# Substitutions in a nanobody against a Rhipicephalus salivary lipocalin

The target is the putative group VI salivary lipocalin from Rhipicephalus.

Target sequence: MHFAIIFFPLFISSQFLQLEGEKSAVAVDSKDTTTADTASETPELPAWANESRLGRYQHAEWVVKDTSTFYLVRATFPARDQLWGNGSTCISRKYSEVNGTYVANFSYLDEGIDKETANLSTSLTSTYNYSIQNAIQYMLPDCALVNDTVIFTSNGTCTLMSVLSEGNTMGCELWISEDRLTNGTVPKCCYFVFDLLCESRVSYEMYNKSQCSETEATVVKSSDISFAAE

Starting nanobody, numbered sequentially rather than by an antibody scheme: DVQLVESGGGLVQPGGSLRLSCAASESILSDDWWAWYRQGPGEQRELVAVIKDESFLWYADSVKGRFTISRDNAKNMVYLLMSNLRPEDTAVYYCNRVSDDPWGQGTQVTVSS

Backbone model:
């Protein structure tokens, strides 16, 4: 398999069994001997869910306080339920803060038509027993709450998010700042960290500079639009 | 582009140790990601170790516990300390910034009984 490069660190078949040795100390007594049969072993944590090693890169506050526009460049899934559908392109995200309350807005092209979400109620929370707030909680249009966990954020450049679907399937999203995508170079480390930490066999390229740069370059306010529309 | 020069390779017996060095032509920035790769005969280049800073270290499973990556920004150097070497570690070893710099010549490590 040519994706073998990805999976070399992902021998998968044995890695979570090795982590087991340390954590087993606790649950021993009550459940008995057939320890080889204790198939309820350690749910495998993602390698990036390690606060002592990576927590300094995982502060959700840094992500939501950056009010600049970020584009979804790469993801492990083609759509995000209630946010954007399959086939959507030029997906962008902006945060804002009003009276200590965060909101998020997503914009995208659907068959060439500009669409955006309503402002989503947004807050910070902790996942994976973190002591810091490493996750962003959104209220979706159906009032469901979802947590997007920060895997890695590079101050103002790129952010790698972990997302869970309805089936608890973990996915990843790579968000890169508009400034780097349009005015500069994207640091190769953004893509590298996606490949290293997401450990996914499948990814979708979600950003096209020629299509997305033109759309964002002409963003105008409604008052400006009425004036320019003639 | 940063020019990279790998050194410290050589012929060593199984169980031996080597310390590879990577010299950069420009100052190593604190935000740079550094990695060691290796390429065996007829194989594709594979990632061996990554360092961002003292808390972010990554190693391929095949080398965990045997190899240690480190960096010395003051000397513009990145190192790979290899211990308990095995014949399967035989390869040309390359360092690179995770930033698109051209590959260096690499340094040959040969582990033979």

All structures and binding effects here come from a computational model and its scoring of the interface, not from measurement.

## Step 1: W33->R

Binder W33, in CDR1, lies against target F152, C189, F192 and V193. Replacing it with arginine is predicted to destabilize the complex greatly, and the starting design remains the incumbent, the best design so far.

The model cannot place the variant reliably, so there are no new contacts to read. Most likely this nonpolar patch needs the broad indole ring and offers nothing to compensate for burying a charge.

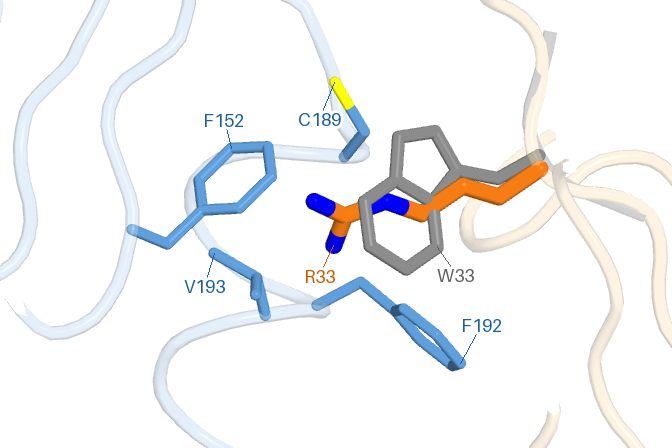
W33->R overlaid on the earlier pose beside target F152, C189, F192 and V193, with the old side chain gray, the new one orange and target residues blue. Only one of the repeated predictions is pictured each time, with dashes for its possible hydrogen bonds; the text goes by what most predictions agree on, which may be fewer bonds.

## Step 2: D53->L + S99->W

In the binder, CDR2 residue D53 forms a salt bridge with target R56 and a hydrogen bond with Y57, while CDR3 residue S99 only grazes target K188. The variant is far inferior by the score and is dropped.

No dependable pose emerges. Leucine cannot make either polar interaction, and tryptophan may be too bulky at 99, but either substitution could be responsible.

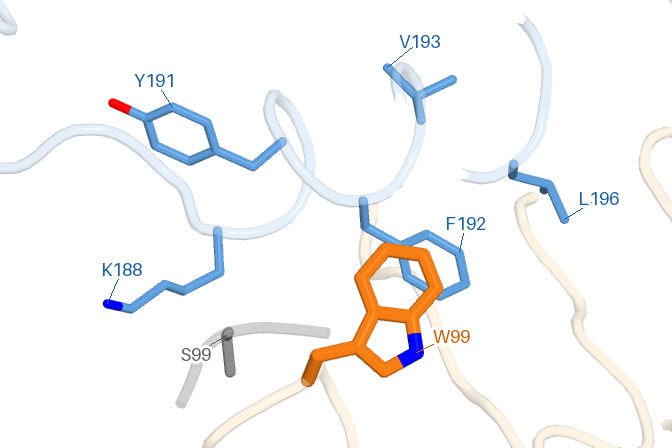
S99->W overlaid on the earlier pose, with target K188, Y191, F192, V193 and L196.

## Step 3: F56->W + D100->E

Binder F56, in CDR2, nestles among target L54, Y57, L196 and L197, and binder D100, in CDR3, rests against target K188. With both enlarged, the design is expected to be a much weaker binder, so the incumbent stays.

Its placement on the target is uncertain. Both substitutions preserve chemical class, which suggests that size or shape matters at one or both sites.

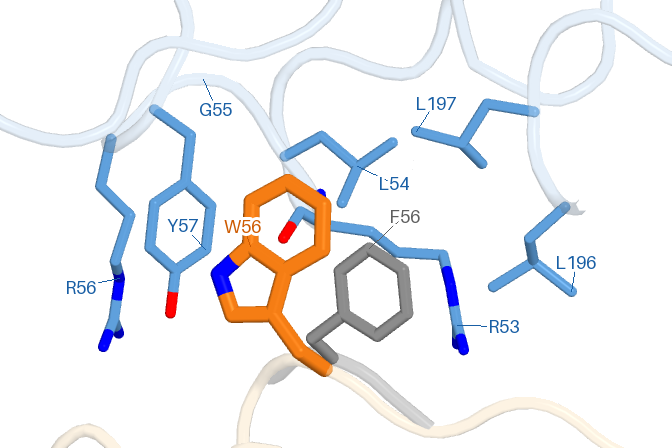
F56->W overlaid on the earlier pose, with target residues including L54, Y57, L196 and L197.

## Step 4: K52->L

Binder K52, in CDR2, makes only glancing contact with target Y57. Leucine here is predicted to stabilize the complex, and the variant becomes the incumbent.

The pose adjusts, and L52 now sits against target Y57. A compact hydrocarbon side chain probably suits the tyrosine ring, and it avoids the cost of drawing lysine's charge away from water.

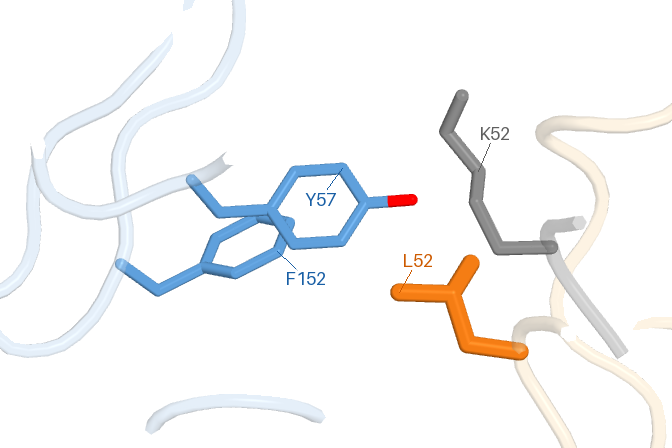
K52->L, with target Y57 and F152.

## Step 5: S30->D + D53->G

Binder S30, in CDR1, has no lasting contact with the target, whereas D53 still holds its salt bridge to target R56 and hydrogen bond to Y57. The pair is superior by the score, and both substitutions are carried forward.

G53 makes no stable contact, and D30 merely brushes target Y57. As the nanobody shifts, however, its unchanged D31 picks up a salt bridge to target R56, along with a hydrogen bond and packing against Y57. Binder L57 loses a backbone hydrogen bond to target R53. One aspartate has effectively taken over from another, perhaps with better geometry, though neither substitution can be credited alone.

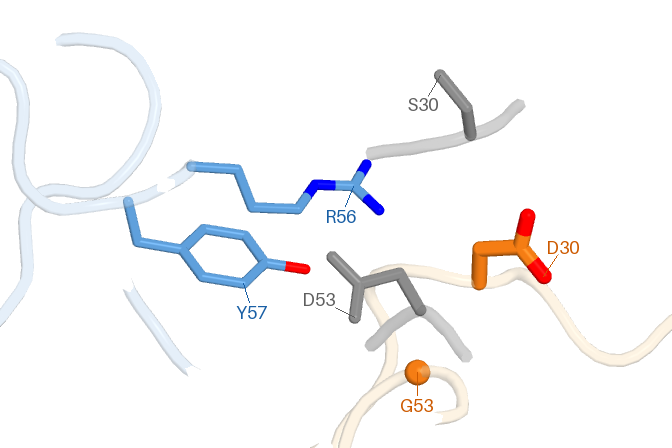
S30->D + D53->G, with target R56 and Y57.

## Step 6: L52->Y + V98->W

Binder L52 leans on target Y57, and V98, in CDR3, contacts target C189 and F192. Putting large aromatics at both sites is predicted to be strongly destabilizing, and neither is kept.

The nanobody adopts a different pose. Y52 contacts target Y57 and F152 and makes a backbone hydrogen bond to Y57, while W98 retains valine's partners. These contacts do not explain the loss. Possibly the added bulk fits only in a poorer overall orientation.

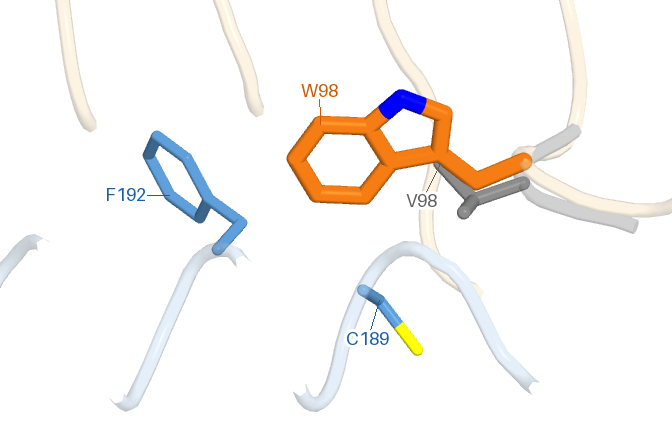
V98->W beside target C189 and F192, with the old binder overlaid on the new pose.

## Step 7: Y59->W + V98->Y

Binder Y59, in CDR2, has no persistent target partner, and V98 sits against target C189 and F192. This variant is expected to be a far weaker binder than the incumbent and is set aside.

Again the binding orientation changes. W59 stays unengaged, and Y98 touches target C189 but no longer F192. Crowding at 98 would fit both this step and the previous one, although each includes a second substitution.

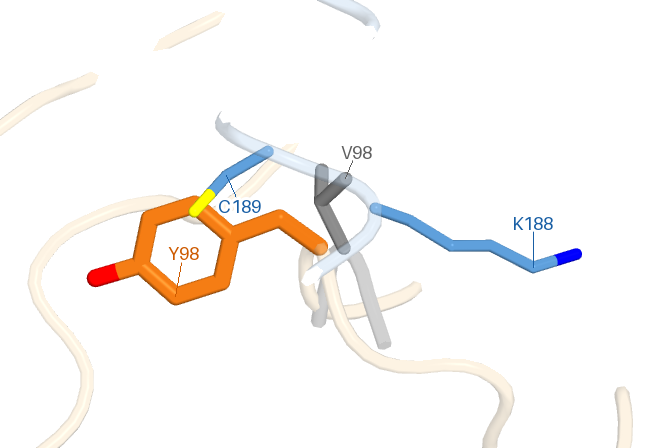
V98->Y beside target K188 and C189, with the old binder overlaid on the new pose.

## Step 8: V98->R

Here binder V98, the neighbor of target C189 and F192, is changed alone. Arginine is far inferior by the score, so valine stays.

The model settles on no trustworthy arrangement. A long, charged side chain is probably a poor match for this nonpolar spot. Together with the aromatic variants, this suggests that position 98 suits something small and hydrophobic.

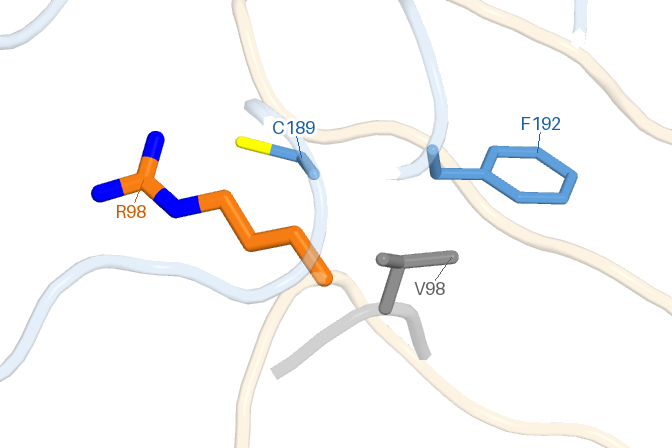
V98->R, with target C189 and F192.

## Step 9: L29->S + S55->G

Binder L29, in CDR1, makes no consistent target contact. S55, in CDR2, lies against target R53, with one hydrogen bond from its own backbone and another to the backbone of R53. The double variant is expected to be a stronger binder and takes over as incumbent.

S29 remains off the interface and G55 only skims target R53, but in the shifted pose binder E54 gains a backbone hydrogen bond to that arginine. The loop may settle more comfortably, or removing an unengaged leucine may help CDR1. The contacts do not decide between these readings.

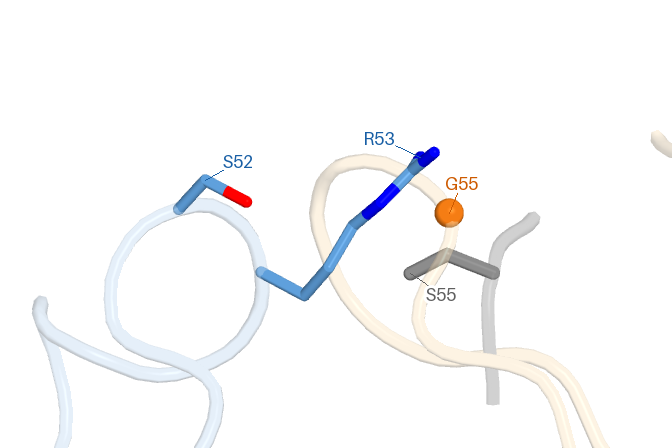
S55->G, with target S52 and R53.

## Step 10: F56->L

Binder F56 now touches target R53, L54 and L197. Trimming it to leucine is predicted to destabilize the complex severely, and phenylalanine is retained.

L56 reaches only target L54. The pose moves and binder W33 gains contact with target C189, apparently without making up the difference. Hydrophobicity alone seems insufficient at 56, where the phenyl ring probably supplies the necessary reach and flat surface.

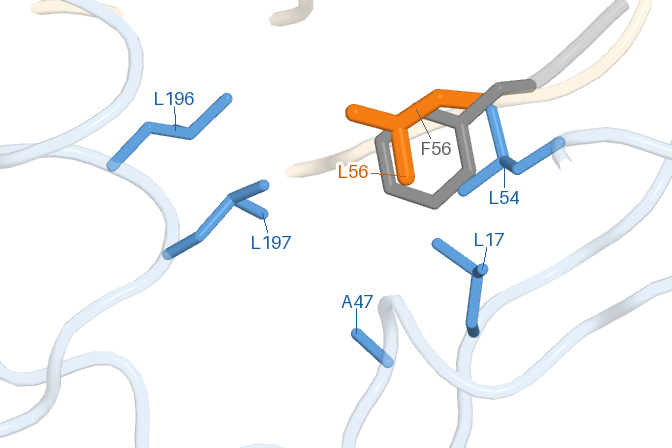
F56->L near target L54, L196 and L197, with the old binder overlaid on the new pose.

## Step 11: L52->K + G55->S

Binder L52 rests on target Y57, and G55 lightly touches target R53. Returning both to their starting identities gives a design that is far inferior by the score, and the incumbent stands.

In a different pose, K52 contacts target Y57, while S55 regains packing and a backbone hydrogen bond with target R53. The contacts look reasonable and do not account for the drop, but its direction agrees with step 4, where leucine alone outscores lysine.

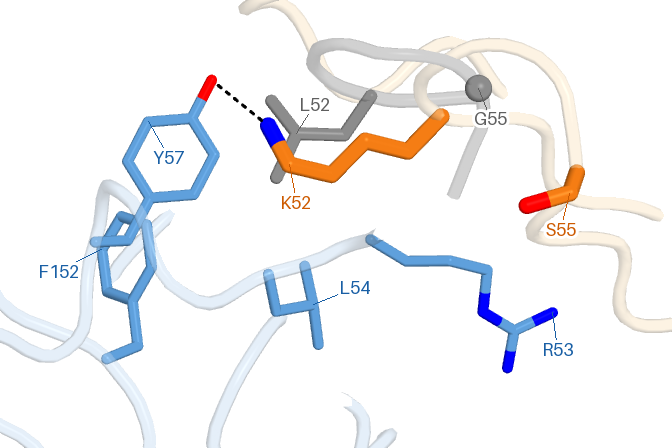
L52->K + G55->S, with target R53, L54, Y57 and F152.

## Step 12: L52->R + G55->D

The same binder positions, L52 against target Y57 and G55 at the edge of target R53, now receive opposite charges. The result is expected to be a much weaker binder and is not kept.

R52 hydrogen bonds to target Y57 and lies against Y57 and F152, while D55 scarcely reaches target S52 and R53. With the accompanying shift, binder D31 loses its hydrogen bond to target Y57, binder E54 loses its bond to target R53, and binder F56 trades target R53 for L196. The new interactions plausibly come at the expense of more useful ones nearby.

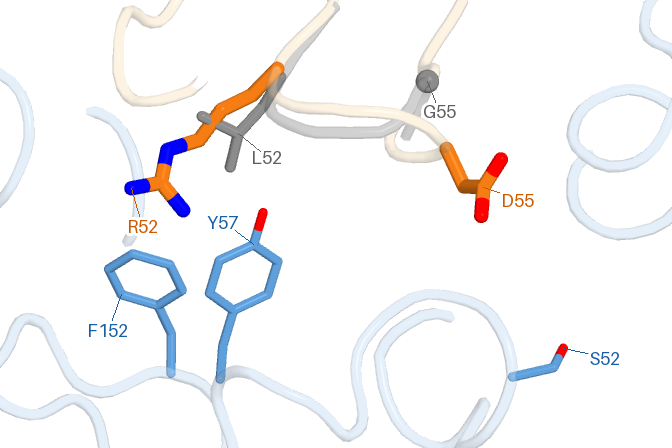
L52->R + G55->D beside target S52, Y57 and F152, with the old binder overlaid on the new pose.

## Step 13: G55->E + S99->D

Binder G55 and S99 have marginal contact with target R53 and K188, respectively. Making both acidic leaves the score essentially unchanged, and the incumbent holds.

E55 settles against target R53, while D99 still only grazes K188. The pose shifts, costing binder E54 its backbone hydrogen bond to target R53 and binder D100 a salt bridge to target K188. Gains and losses may cancel, so an acid placed near a basic residue is no guarantee of improvement.

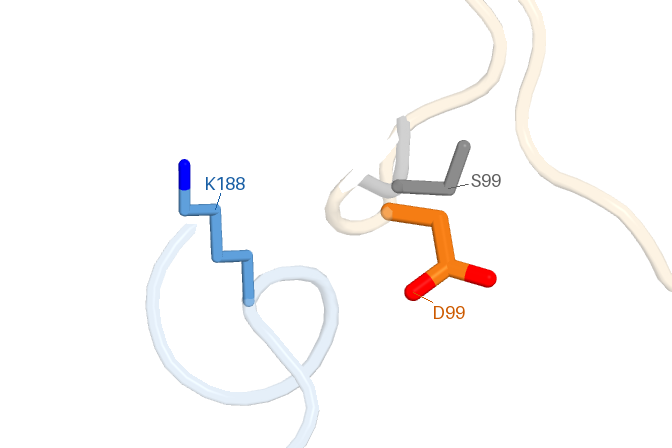
S99->D, with target K188.

## Step 14: D31->L

Binder D31, in CDR1, supplies the salt bridge to target R56 and the hydrogen bond to Y57. Swapping it for leucine is predicted to destabilize the complex sharply, so aspartate stays.

L31 makes only faint contact with target Y57, and as the nanobody moves, its E54 and F56 lose their hold on target R53. Leucine has a similar branched shape but no carboxylate, which suggests that the polar interactions anchor this side of the interface.

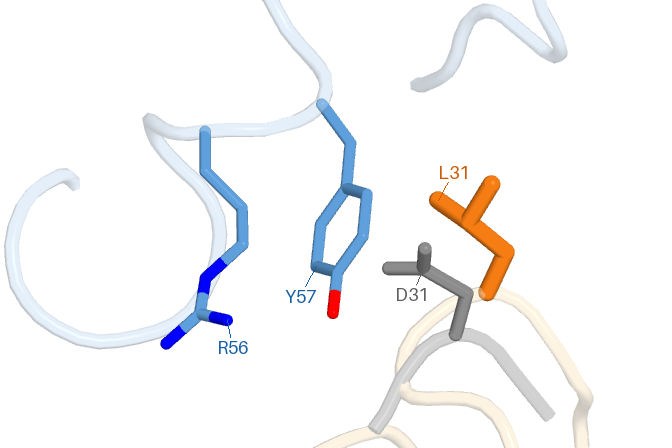
D31->L, with target R56 and Y57.

## Step 15: G55->R

Binder G55, just within reach of target R53, becomes arginine. The variant is expected to bind about as well as the incumbent and does not replace it.

In a shifted pose, R55 lies along target R53 and hydrogen bonds to the backbone of target S52, while binder E54 loses its backbone bond to R53. This looks like an even trade, and it indicates that glycine is not essential at 55.

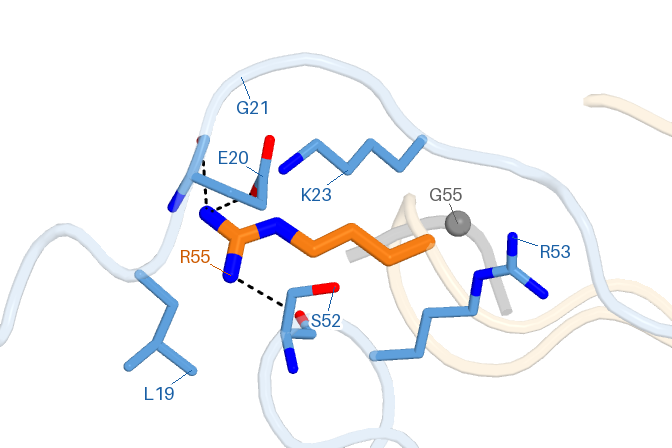
G55->R with target residues including S52 and R53, the old binder overlaid on the new pose.

## Step 16: E54->D + F56->E

Binder E54 bonds through its backbone to target R53, and F56 spans target R53, L54 and L197. By the score, this pair is greatly inferior, and it is discarded.

No reliable pose is found. A carboxylate facing two leucines is the likelier problem, given the sensitivity of position 56 in step 10, but an effect of shortening E54 cannot be excluded.

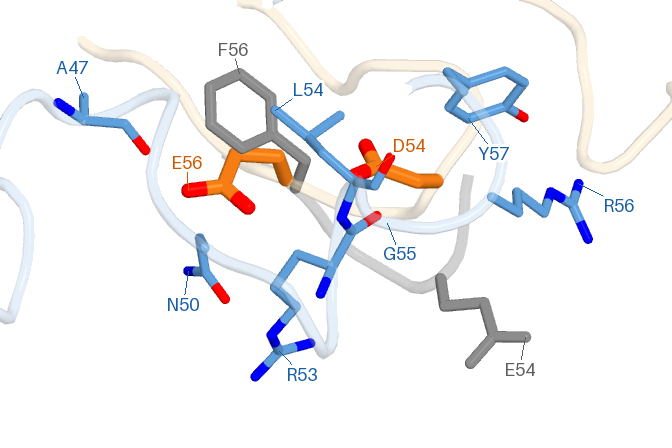
E54->D + F56->E overlaid on the earlier pose, with target residues including R53, L54 and Y57.

## The resulting design: L29->S + S30->D + K52->L + D53->G + S55->G

The best design overall is the incumbent from step 9: DVQLVESGGGLVQPGGSLRLSCAASESISDDDWWAWYRQGPGEQRELVAVILGEGFLWYADSVKGRFTISRDNAKNMVYLLMSNLRPEDTAVYYCNRVSDDPWGQGTQVTVSS

It is expected to be a much stronger binder than the starting nanobody, although confidence in its modelled interface is only moderate.

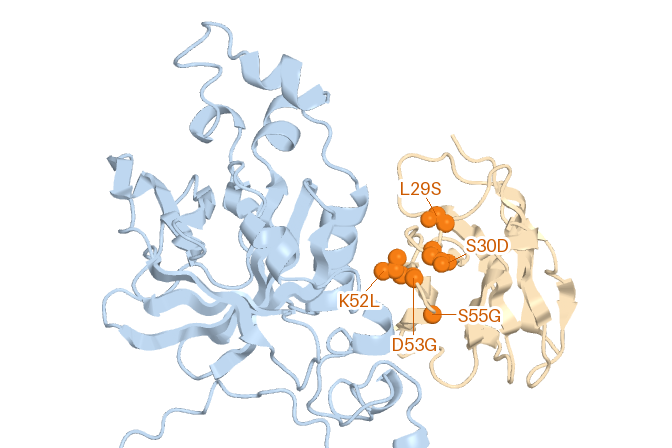
The whole final complex, with the target pale blue, the binder pale orange and side chains that differ from the start as orange spheres.

## What this target wants from a binder

The predictions favor hydrophobic coverage of the target's helical surface around F192, V193, L196 and L197. Binder W33 covers much of it and reaches target F152 on a strand, supported by binder L47, V50, W58 and V98. Binder F56 links target L197 to R53 and L54. The preferred side chains are tryptophan at 33, phenylalanine at 56, a compact valine at 98, and leucine at 52 against target Y57. Positions 47, 50 and 58 are never varied, so their roles rest on modelled contacts alone.

Around that core, the predictions favor an aspartate facing target R56 and Y57, supplied here by binder D31. Binder D100 pairs with target K188, and the backbone of binder E54 bonds to target R53, though both interactions can be traded away with little change in score. Position 55 accepts glycine, arginine and, in a paired substitution, glutamate.

The predictions argue against arginine at 33 or 98, shrinking F56 to leucine, and removing the acid at 31. Lysine is less favored than leucine at 52. Large aromatics at 98, tyrosine or arginine at 52, and tryptophan or glutamate at 56 also look worth avoiding, though that evidence comes only from paired substitutions.